Side-chain replacements in a minibinder against a Bacillus acetyltransferase

The target was a GNAT-family acetyltransferase from Bacillus.

Target sequence: MGNYQNISFKKAEEKDLDFLFKLYTSDEVVEQALSPDIKLNNPENLLDTIEFLRDESNGALYIVKNHTKPIGVGIIYDYSKFHQRAKIGISLLKDCTNEGFGSVIFNFLMEKLKEKEAIIKISAEVFEYNPLAIRFIEKKGFINECTFQKHIKKNNQFYDFKIYSTWLT

Starting design: MTREERRRERRRNRERRLRNFMISFRFIGFASGAGGPGFEEYFEEQALKLLRKLLREDEEEERRE

Predicted starting complex, target first:
């Protein structure tokens, strides 16, 4: 409630490299990666991706801060102006989960998408092995549109891949 | 540095930047939950957009020489 008044958002830029590197090399985020051979080796790996995502036609990567402290990101990807749809994602530092920040980021992303020329479908992709994300997106009223059974191999086991969607008609 | 040497350096730099993009963009996608059907096509499309941008930048630099 009161601790959300100082949450701010801005598009990622070069000065955010150290934070993004910290976030995306954290144990929790690395454990979510599908392929062990994809590795982020230094902050400079991110430069062209950050710049690429500053162009709204490519998506968006937002840095989220509580006061002056970066706590996570919100991302818009797979954006199609023609088909009027997009996908969203949220990542938080471990110490910032379960404090309501996810909902604040979610509301910001939804607001940004409503500004984008009559988006009518918003989706979130969720892995079976991330039940907190599933519970979160279900509480936001998204509907499990699709489940691809045993679609993801992780740690020599197979997991479902799920697409949750909402429509803004 | 000769014109040909500058062209080779630009190509090496472009290739390095594209490799960095392919690593980081795919990793950020996976960390954000991306990885379902159609992600490969989406990723390829974004990589092609970046490549075209880098080629245009190199052409502009070459014209300034």
């Amino acid at each position: 409630m009161g601790n959300y008044q100082n949450i701010s958002f801005k598009k990622a830029e070069e000065k955010d490299l150290d934070f993004l590197f910290k976030l995306y090399t954290s144990d929790e985020v690395v454990e979510q990666a599908l392929s062990p051979d994809i590795k982020l080796n230094n902050p400079e790996n991110l430069l062209d991706t950050i710049e690429f995502l500053r162009d709204e036609s490519n998506g968006a990567l937002y840095i989220v801060k509580n006061h002056t402290k970066p706590i996570g990101v919100g991302i818009i990807y797979d954006y199609s102006k023609f088909h009027q749809r997009a996908k969203i994602g949220i990542s938080l530092l471990k110490d910032c989960t379960n404090e309501g920040f996810g909902s604040v980021i979610f509301n910001f992303l939804m607001e940004k998408l409503k500004e984008k020329e009559a988006i009518i479908k918003i989706s979130a992709e969720v892995f079976e092995y991330n039940p907190l994300a599933i519970r979160f997106i279900e509480k936001k009223g998204f509907i499990n549109e699709c489940t691809f059974q045993k679609h993801i191999k992780k740690n020599n086991q197979f997991y479902d891949f799920k697409i949750y969607s909402t429509w803004l008609t | 540095m000769t014109r040909e040497e500058r062209r080779r350096e630009r190509r090496r730099n472009r290739e390095r930047r594209l490799r960095n993009f392919m690593i980081s963009f795919r990793f950020i996608g996976f960390a954000s939950g991306a990885g379902g059907p159609g992600f490969e096509e989406y990723f390829e499309e974004q990589a092609l957009k970046l490549l075209r941008k880098l080629l245009r930048e190199d052409e502009e630099e070459e014209r300034r020489e």

Every structure and binding outcome described here was computed rather than measured.

The 65-residue minibinder started with two helices joined by a loop. Its first helix made most of the contacts: Phe21 and Phe25 lay against the target's Thr49 and Phe52, while Phe27, Ile28 and Ala31 gathered around the target's Tyr24. The loop reached the target's Tyr77, Phe148 and Phe161, and the second helix also leaned on the target's Phe52. Each round was compared with the incumbent, the best design up to that point.

Round 1. Arginine was put in place of Gly35, a loop residue that only grazed the target's Glu125, Ile152 and Phe161. The predicted effect was negative, and no reliable pose emerged. The loop may have needed glycine's flexibility or small size.

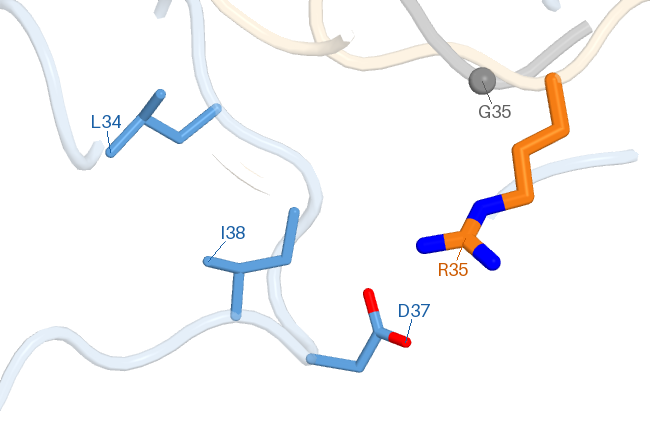
Arginine in place of Gly35 near the target's Leu34, Asp37 and Ile38, with the old side chain gray, the new one orange and target residues blue. Each close-up shows one of several predicted models, with close polar atoms joined by dashes; some don't hold up in repeat predictions, and the text doesn't count them.

Round 2. Glutamine went in place of Arg17, which formed a salt bridge with the target's Asp48, and isoleucine in place of Phe25, which touched the target's Thr49, Phe52 and Leu53. The pair underperformed in silico and could not be placed with confidence. Losing either the charge pairing or the broad aromatic ring could have been responsible.

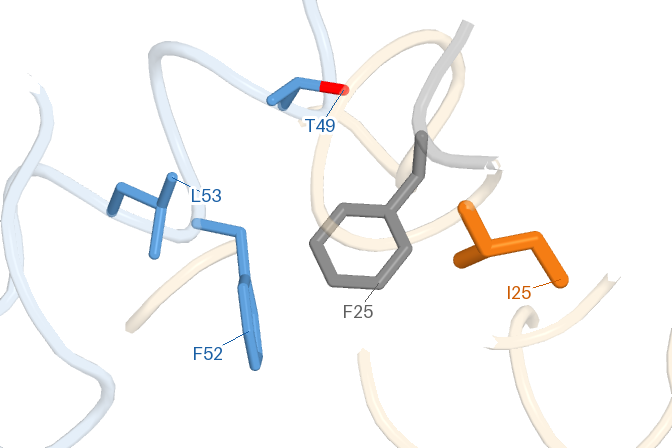
Isoleucine in place of Phe25, with the target's Thr49, Phe52 and Leu53.

Round 3. Tyrosine was tried in place of Phe21, whose ring rested on the target's Asp48, Thr49 and Phe52. This was predicted to be deleterious, leaving the binding mode uncertain. Tyrosine adds only a hydroxyl, which perhaps found no room or no hydrogen-bond partner.

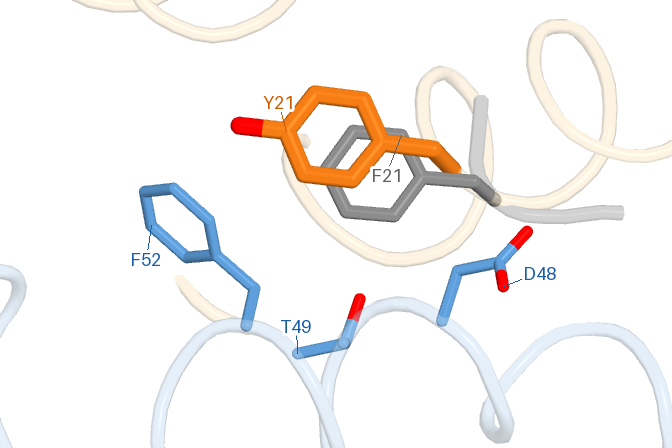
Tyrosine in place of Phe21, with the target's Asp48, Thr49 and Phe52.

Round 4. Isoleucine went in place of Phe27, which contacted the target's Tyr24, Ile38 and Leu40, and methionine in place of Phe30, which contacted the target's Ile38. The variant outperformed in silico and became the incumbent. Ile27 kept all the old partners and added the target's Lys39, while Met30 lay against the target's Ala33 and Leu34. Slimmer hydrophobic side chains may have fitted these target loops better, though neither replacement was tested alone.

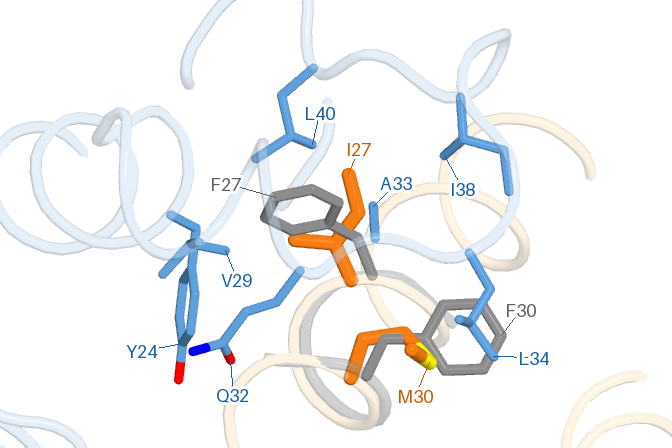
Isoleucine in place of Phe27 and methionine in place of Phe30, with the target's Tyr24, Ala33, Leu34, Ile38 and Leu40 among the residues drawn.

Round 5. Tyrosine was put in place of Ala31, which nestled against the target's Tyr24 and Val29 and made a backbone hydrogen bond to its Ser91. The result was expected to be a much weaker binder, with no dependable pose. A space that suited a methyl group probably could not hold an aromatic ring.

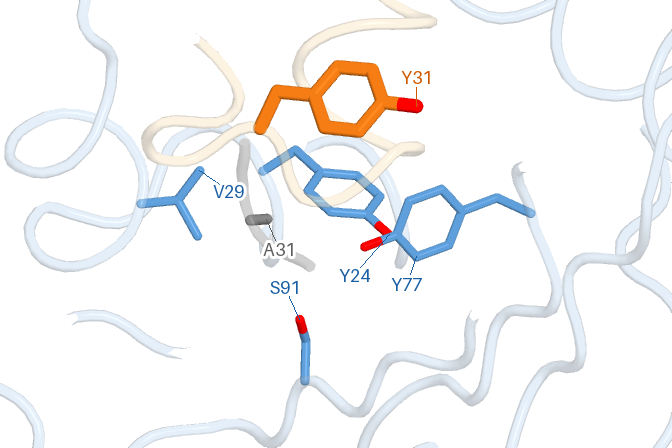
Tyrosine in place of Ala31, overlaid on the earlier pose, with the target's Tyr24, Val29, Tyr77 and Ser91.

Round 6. Glutamate went in place of Ile28, which touched the target's Tyr24, and proline in place of Ser32, which brushed several target residues, including Ile75, Tyr77 and Gly89. The predicted effect was strongly negative, and the binder had no trustworthy placement. Burying a charge is costly and proline can disrupt a helix, so either was a plausible cause.

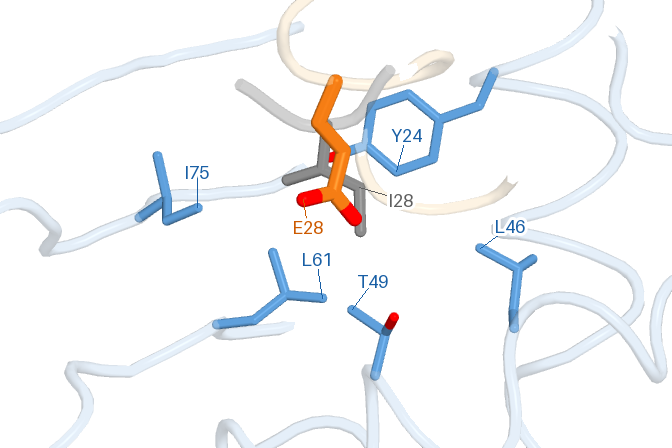
Glutamate in place of Ile28, overlaid on the earlier pose, with the target's Tyr24, Leu46, Thr49, Leu61 and Ile75.

Round 7. Tyrosine in place of Phe21 was tried on the current incumbent, where the ring touched the target's Thr49 and Phe52. It underperformed badly in silico, again without a reliable pose. The replacements at positions 27 and 30 had apparently made the hydroxyl no easier to accommodate.

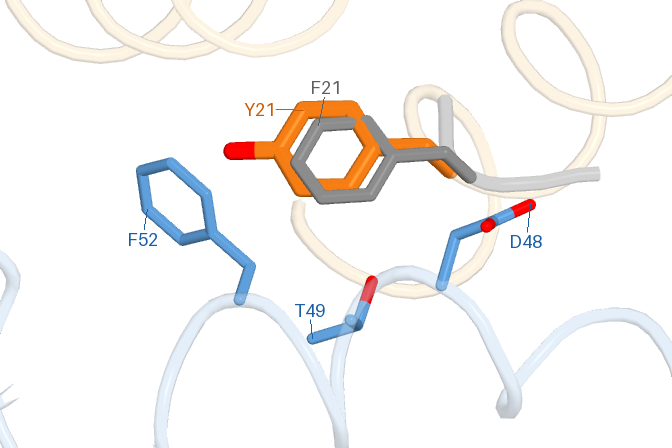
Tyrosine in place of Phe21 beside the target's Asp48, Thr49 and Phe52.

Round 8. Phenylalanine was put in place of Leu50, on the second helix, which in the incumbent only just reached the target's Asp48 and Phe52. The replacement was predicted to be beneficial and was carried forward. Phe50 settled against both residues, suggesting that the larger ring closed a gap. The binder's Lys49 gained a hydrogen bond to the target's Ser57, although Arg17 lost its packing against the target's Asp48 and Asn20 its hydrogen bond to the target's Asn45.

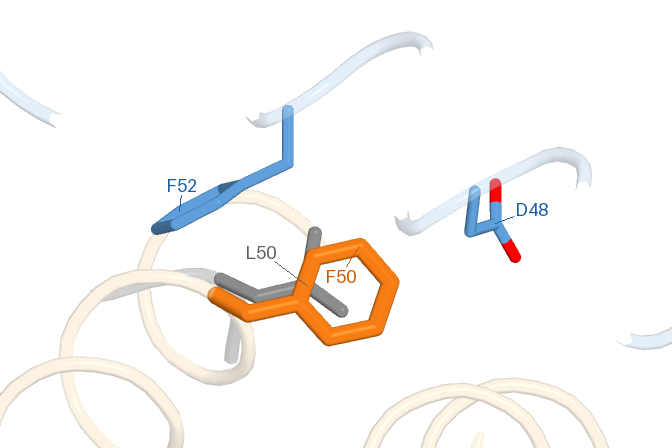
Phenylalanine in place of Leu50, with the target's Asp48 and Phe52.

Round 9. Tyrosine went in place of Ile28, which sat against the target's Tyr24. This was predicted to be highly deleterious, and no convincing pose was found. Taken with the glutamate variant, it suggested a site suited to a compact, nonpolar side chain.

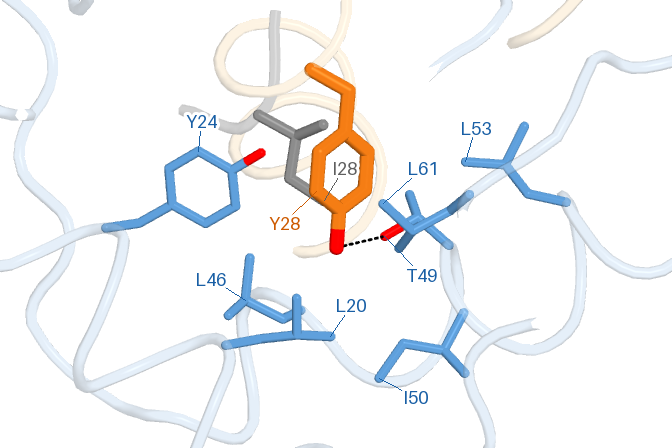
Tyrosine in place of Ile28, surrounded by target residues including Tyr24, Leu46, Ile50 and Leu53.

Round 10. Leucine was put in place of Phe25, which spanned the target's Thr49, Phe52 and Leu53, and isoleucine in place of Ala34, which touched the target's Tyr77. A far weaker binder was expected from this pair. Leu25 kept only Thr49, and Ile34 left Tyr77 and merely skimmed the target's Ile152. Despite small gains elsewhere, Met30 and Ala31 also lost contacts. The binder seemed to have shifted, whether from less bulk at position 25 or more at position 34.

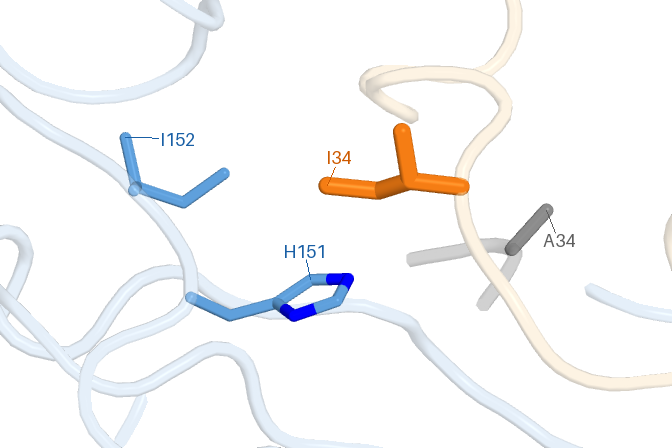
Isoleucine in place of Ala34, with the old binder overlaid on the new pose, near the target's His151 and Ile152.

Round 11. Methionine went in place of Phe21, which lay on the target's Thr49 and Phe52, and isoleucine in place of Ser32, which lay on the target's Gly89. The pair underperformed severely in silico, and its placement was unresolved. Methionine lacks a flat ring, while isoleucine may have crowded the target's strand; the two effects could not be separated.

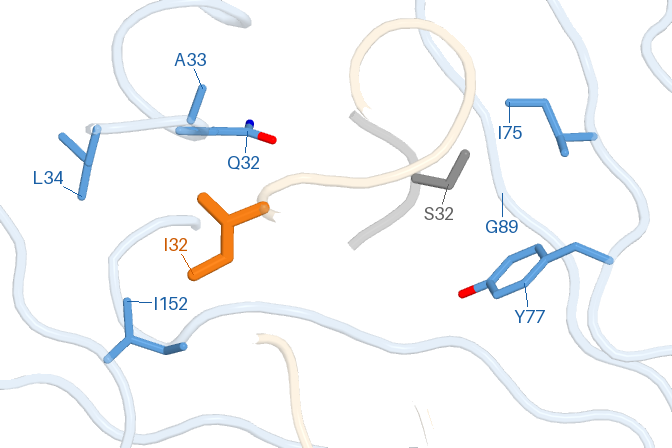
Isoleucine in place of Ser32, overlaid on the earlier pose, with target residues including Ile75, Tyr77 and Gly89.

Round 12. Tyrosine was again put in place of Phe21, still in contact with the target's Thr49 and Phe52, this time with Phe50 in the binder. The predicted effect was strongly negative, with no credible pose. The same direction in three backgrounds pointed to a local preference for the unsubstituted ring.

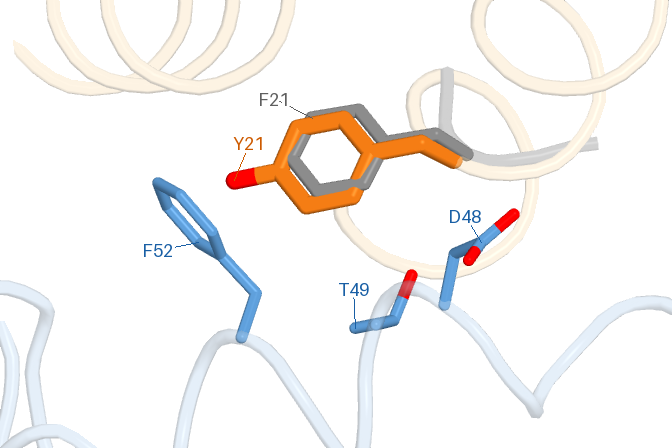
Tyrosine in place of Phe21 next to the target's Asp48, Thr49 and Phe52.

Round 13. Glutamate was tried in place of Gln46, which rested on the target's Phe52. It was predicted to be strongly deleterious. Glu46 still touched Phe52, but the binder's Lys49 lost its hydrogen bond to the target's Ser57 and its packing against the target's Asn58. The new negative charge may have drawn the lysine away, a reminder that similar shapes can behave differently.

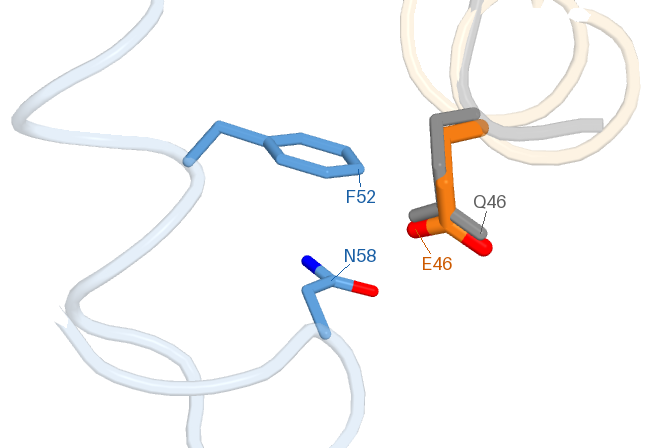
Glutamate in place of Gln46, with the target's Phe52 and Asn58.

Round 14. Methionine went in place of Phe21, which contacted the target's Thr49 and Phe52, and phenylalanine in place of Ala34, which contacted the target's Tyr77. The variant was expected to be a much weaker binder. Met21 retained only Phe52, while Phe34 traded Tyr77 for the target's Lys87 and a backbone hydrogen bond to its Glu125. As in round 10, a larger residue at position 34 may have displaced the loop, but its partner replacement could equally have been responsible.

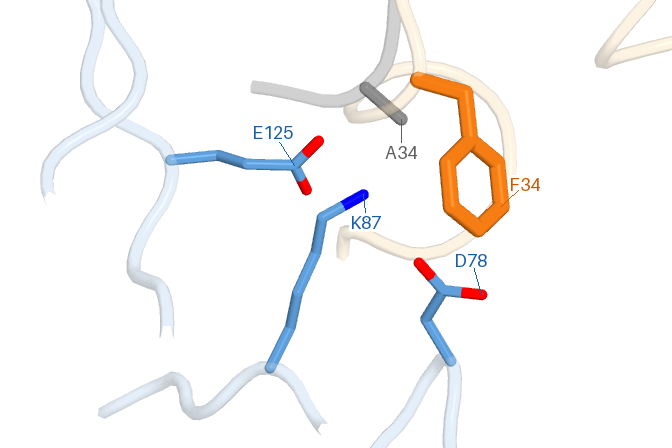
Phenylalanine in place of Ala34, with the old binder overlaid on the new pose, near the target's Asp78, Lys87 and Glu125.

Round 15. Methionine was put in place of Gly29, a first-helix residue with no consistent target contact. It outperformed in silico by a wide margin and became the incumbent. Met29 reached the target's Tyr77, and neighboring Ile28 gained contact with the target's Leu46. The side chain probably filled empty space, and methionine's greater helix propensity may also have steadied the backbone.

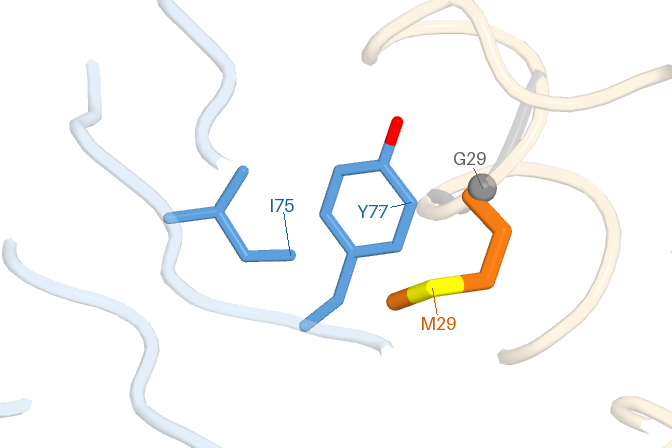
Methionine in place of Gly29, with the target's Ile75 and Tyr77.

Round 16. Proline went in place of Asn20, which touched the target's Asn45, and lysine in place of Pro37, which lay against the target's Phe148, His151 and Phe161. The predicted effect was sharply negative, and no pose could be trusted. A proline within the helix or the loss of a rigid ring against the aromatic patch could each account for it.

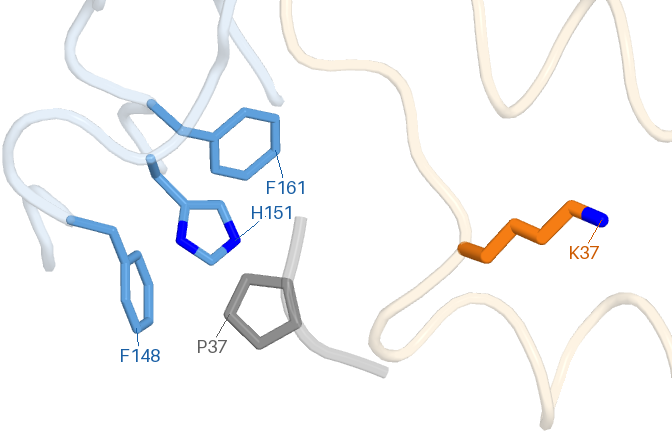
Lysine in place of Pro37, overlaid on the earlier pose, with the target's Phe148, His151 and Phe161.

Round 17. Methionine was tried in place of Arg26, which leaned on the target's Ile38. It was predicted to be roughly neutral and was not kept. Met26 made the same contact, suggesting that arginine's carbon chain mattered more here than its charge.

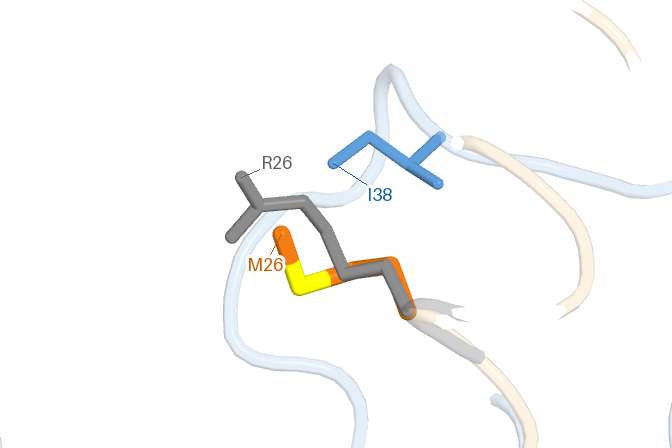
Methionine in place of Arg26, with the target's Ile38.

Round 18. Threonine went in place of Ser24, which touched the target's Leu46 and hydrogen-bonded to its Thr49 and the backbone of its Asn45. The predicted effect was negligible, so the incumbent stood. Thr24 kept the Leu46 contact and the Thr49 bond but only packed against Asn45. The binder's Asn20 regained its hydrogen bond to Asn45, while Ile28 lost Leu46. These gains and losses may have cancelled.

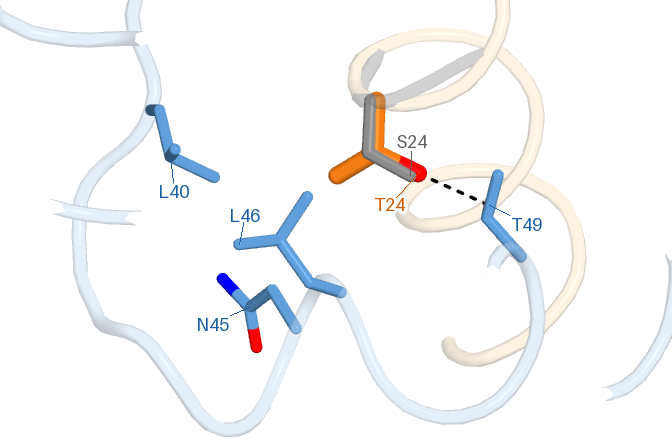
Threonine in place of Ser24, with the target's Leu40, Asn45, Leu46 and Thr49.

The best design overall came from round 15 and carried Ile27, Met29, Met30 and Phe50. It had a confidently modelled interface and was expected to be a much stronger binder than the starting design.

Final design: MTREERRRERRRNRERRLRNFMISFRIIMMASGAGGPGFEEYFEEQALKFLRKLLREDEEEERRE

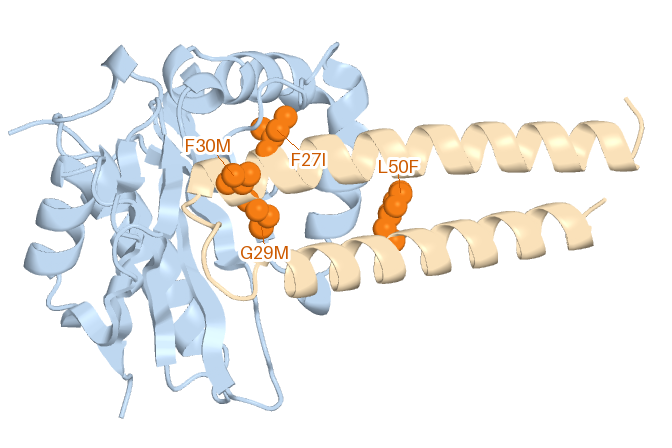
The final complex, with the target pale blue, the binder pale orange and the side chains that differ from the start as orange spheres.

For this target, the predictions favored a largely hydrophobic interface with side chains matched to the available space. Around the target's Phe52, they favored phenylalanine at binder positions 21 and 50, and probably 25. Around the target's Tyr24 and nearby loops, they favored compact Ile28, small Ala31 and the pairing of Ile27 with Met30. Methionine at position 29, reaching the target's Tyr77, gave the largest predicted gain.

Polar contacts bordered this core: the binder's Arg17 with the target's Asp48, Ser24 with the target's Thr49, and Lys49 with the target's Ser57 and Asn58. Position 24 tolerated threonine, and position 26 tolerated methionine. The predictions disfavored tyrosine at 21, 28 or 31, arginine at 35 and glutamate at 46. They also leaned toward keeping Ser32 and Ala34 small, retaining Pro37 and keeping proline out of the first helix, though that evidence came only from paired replacements.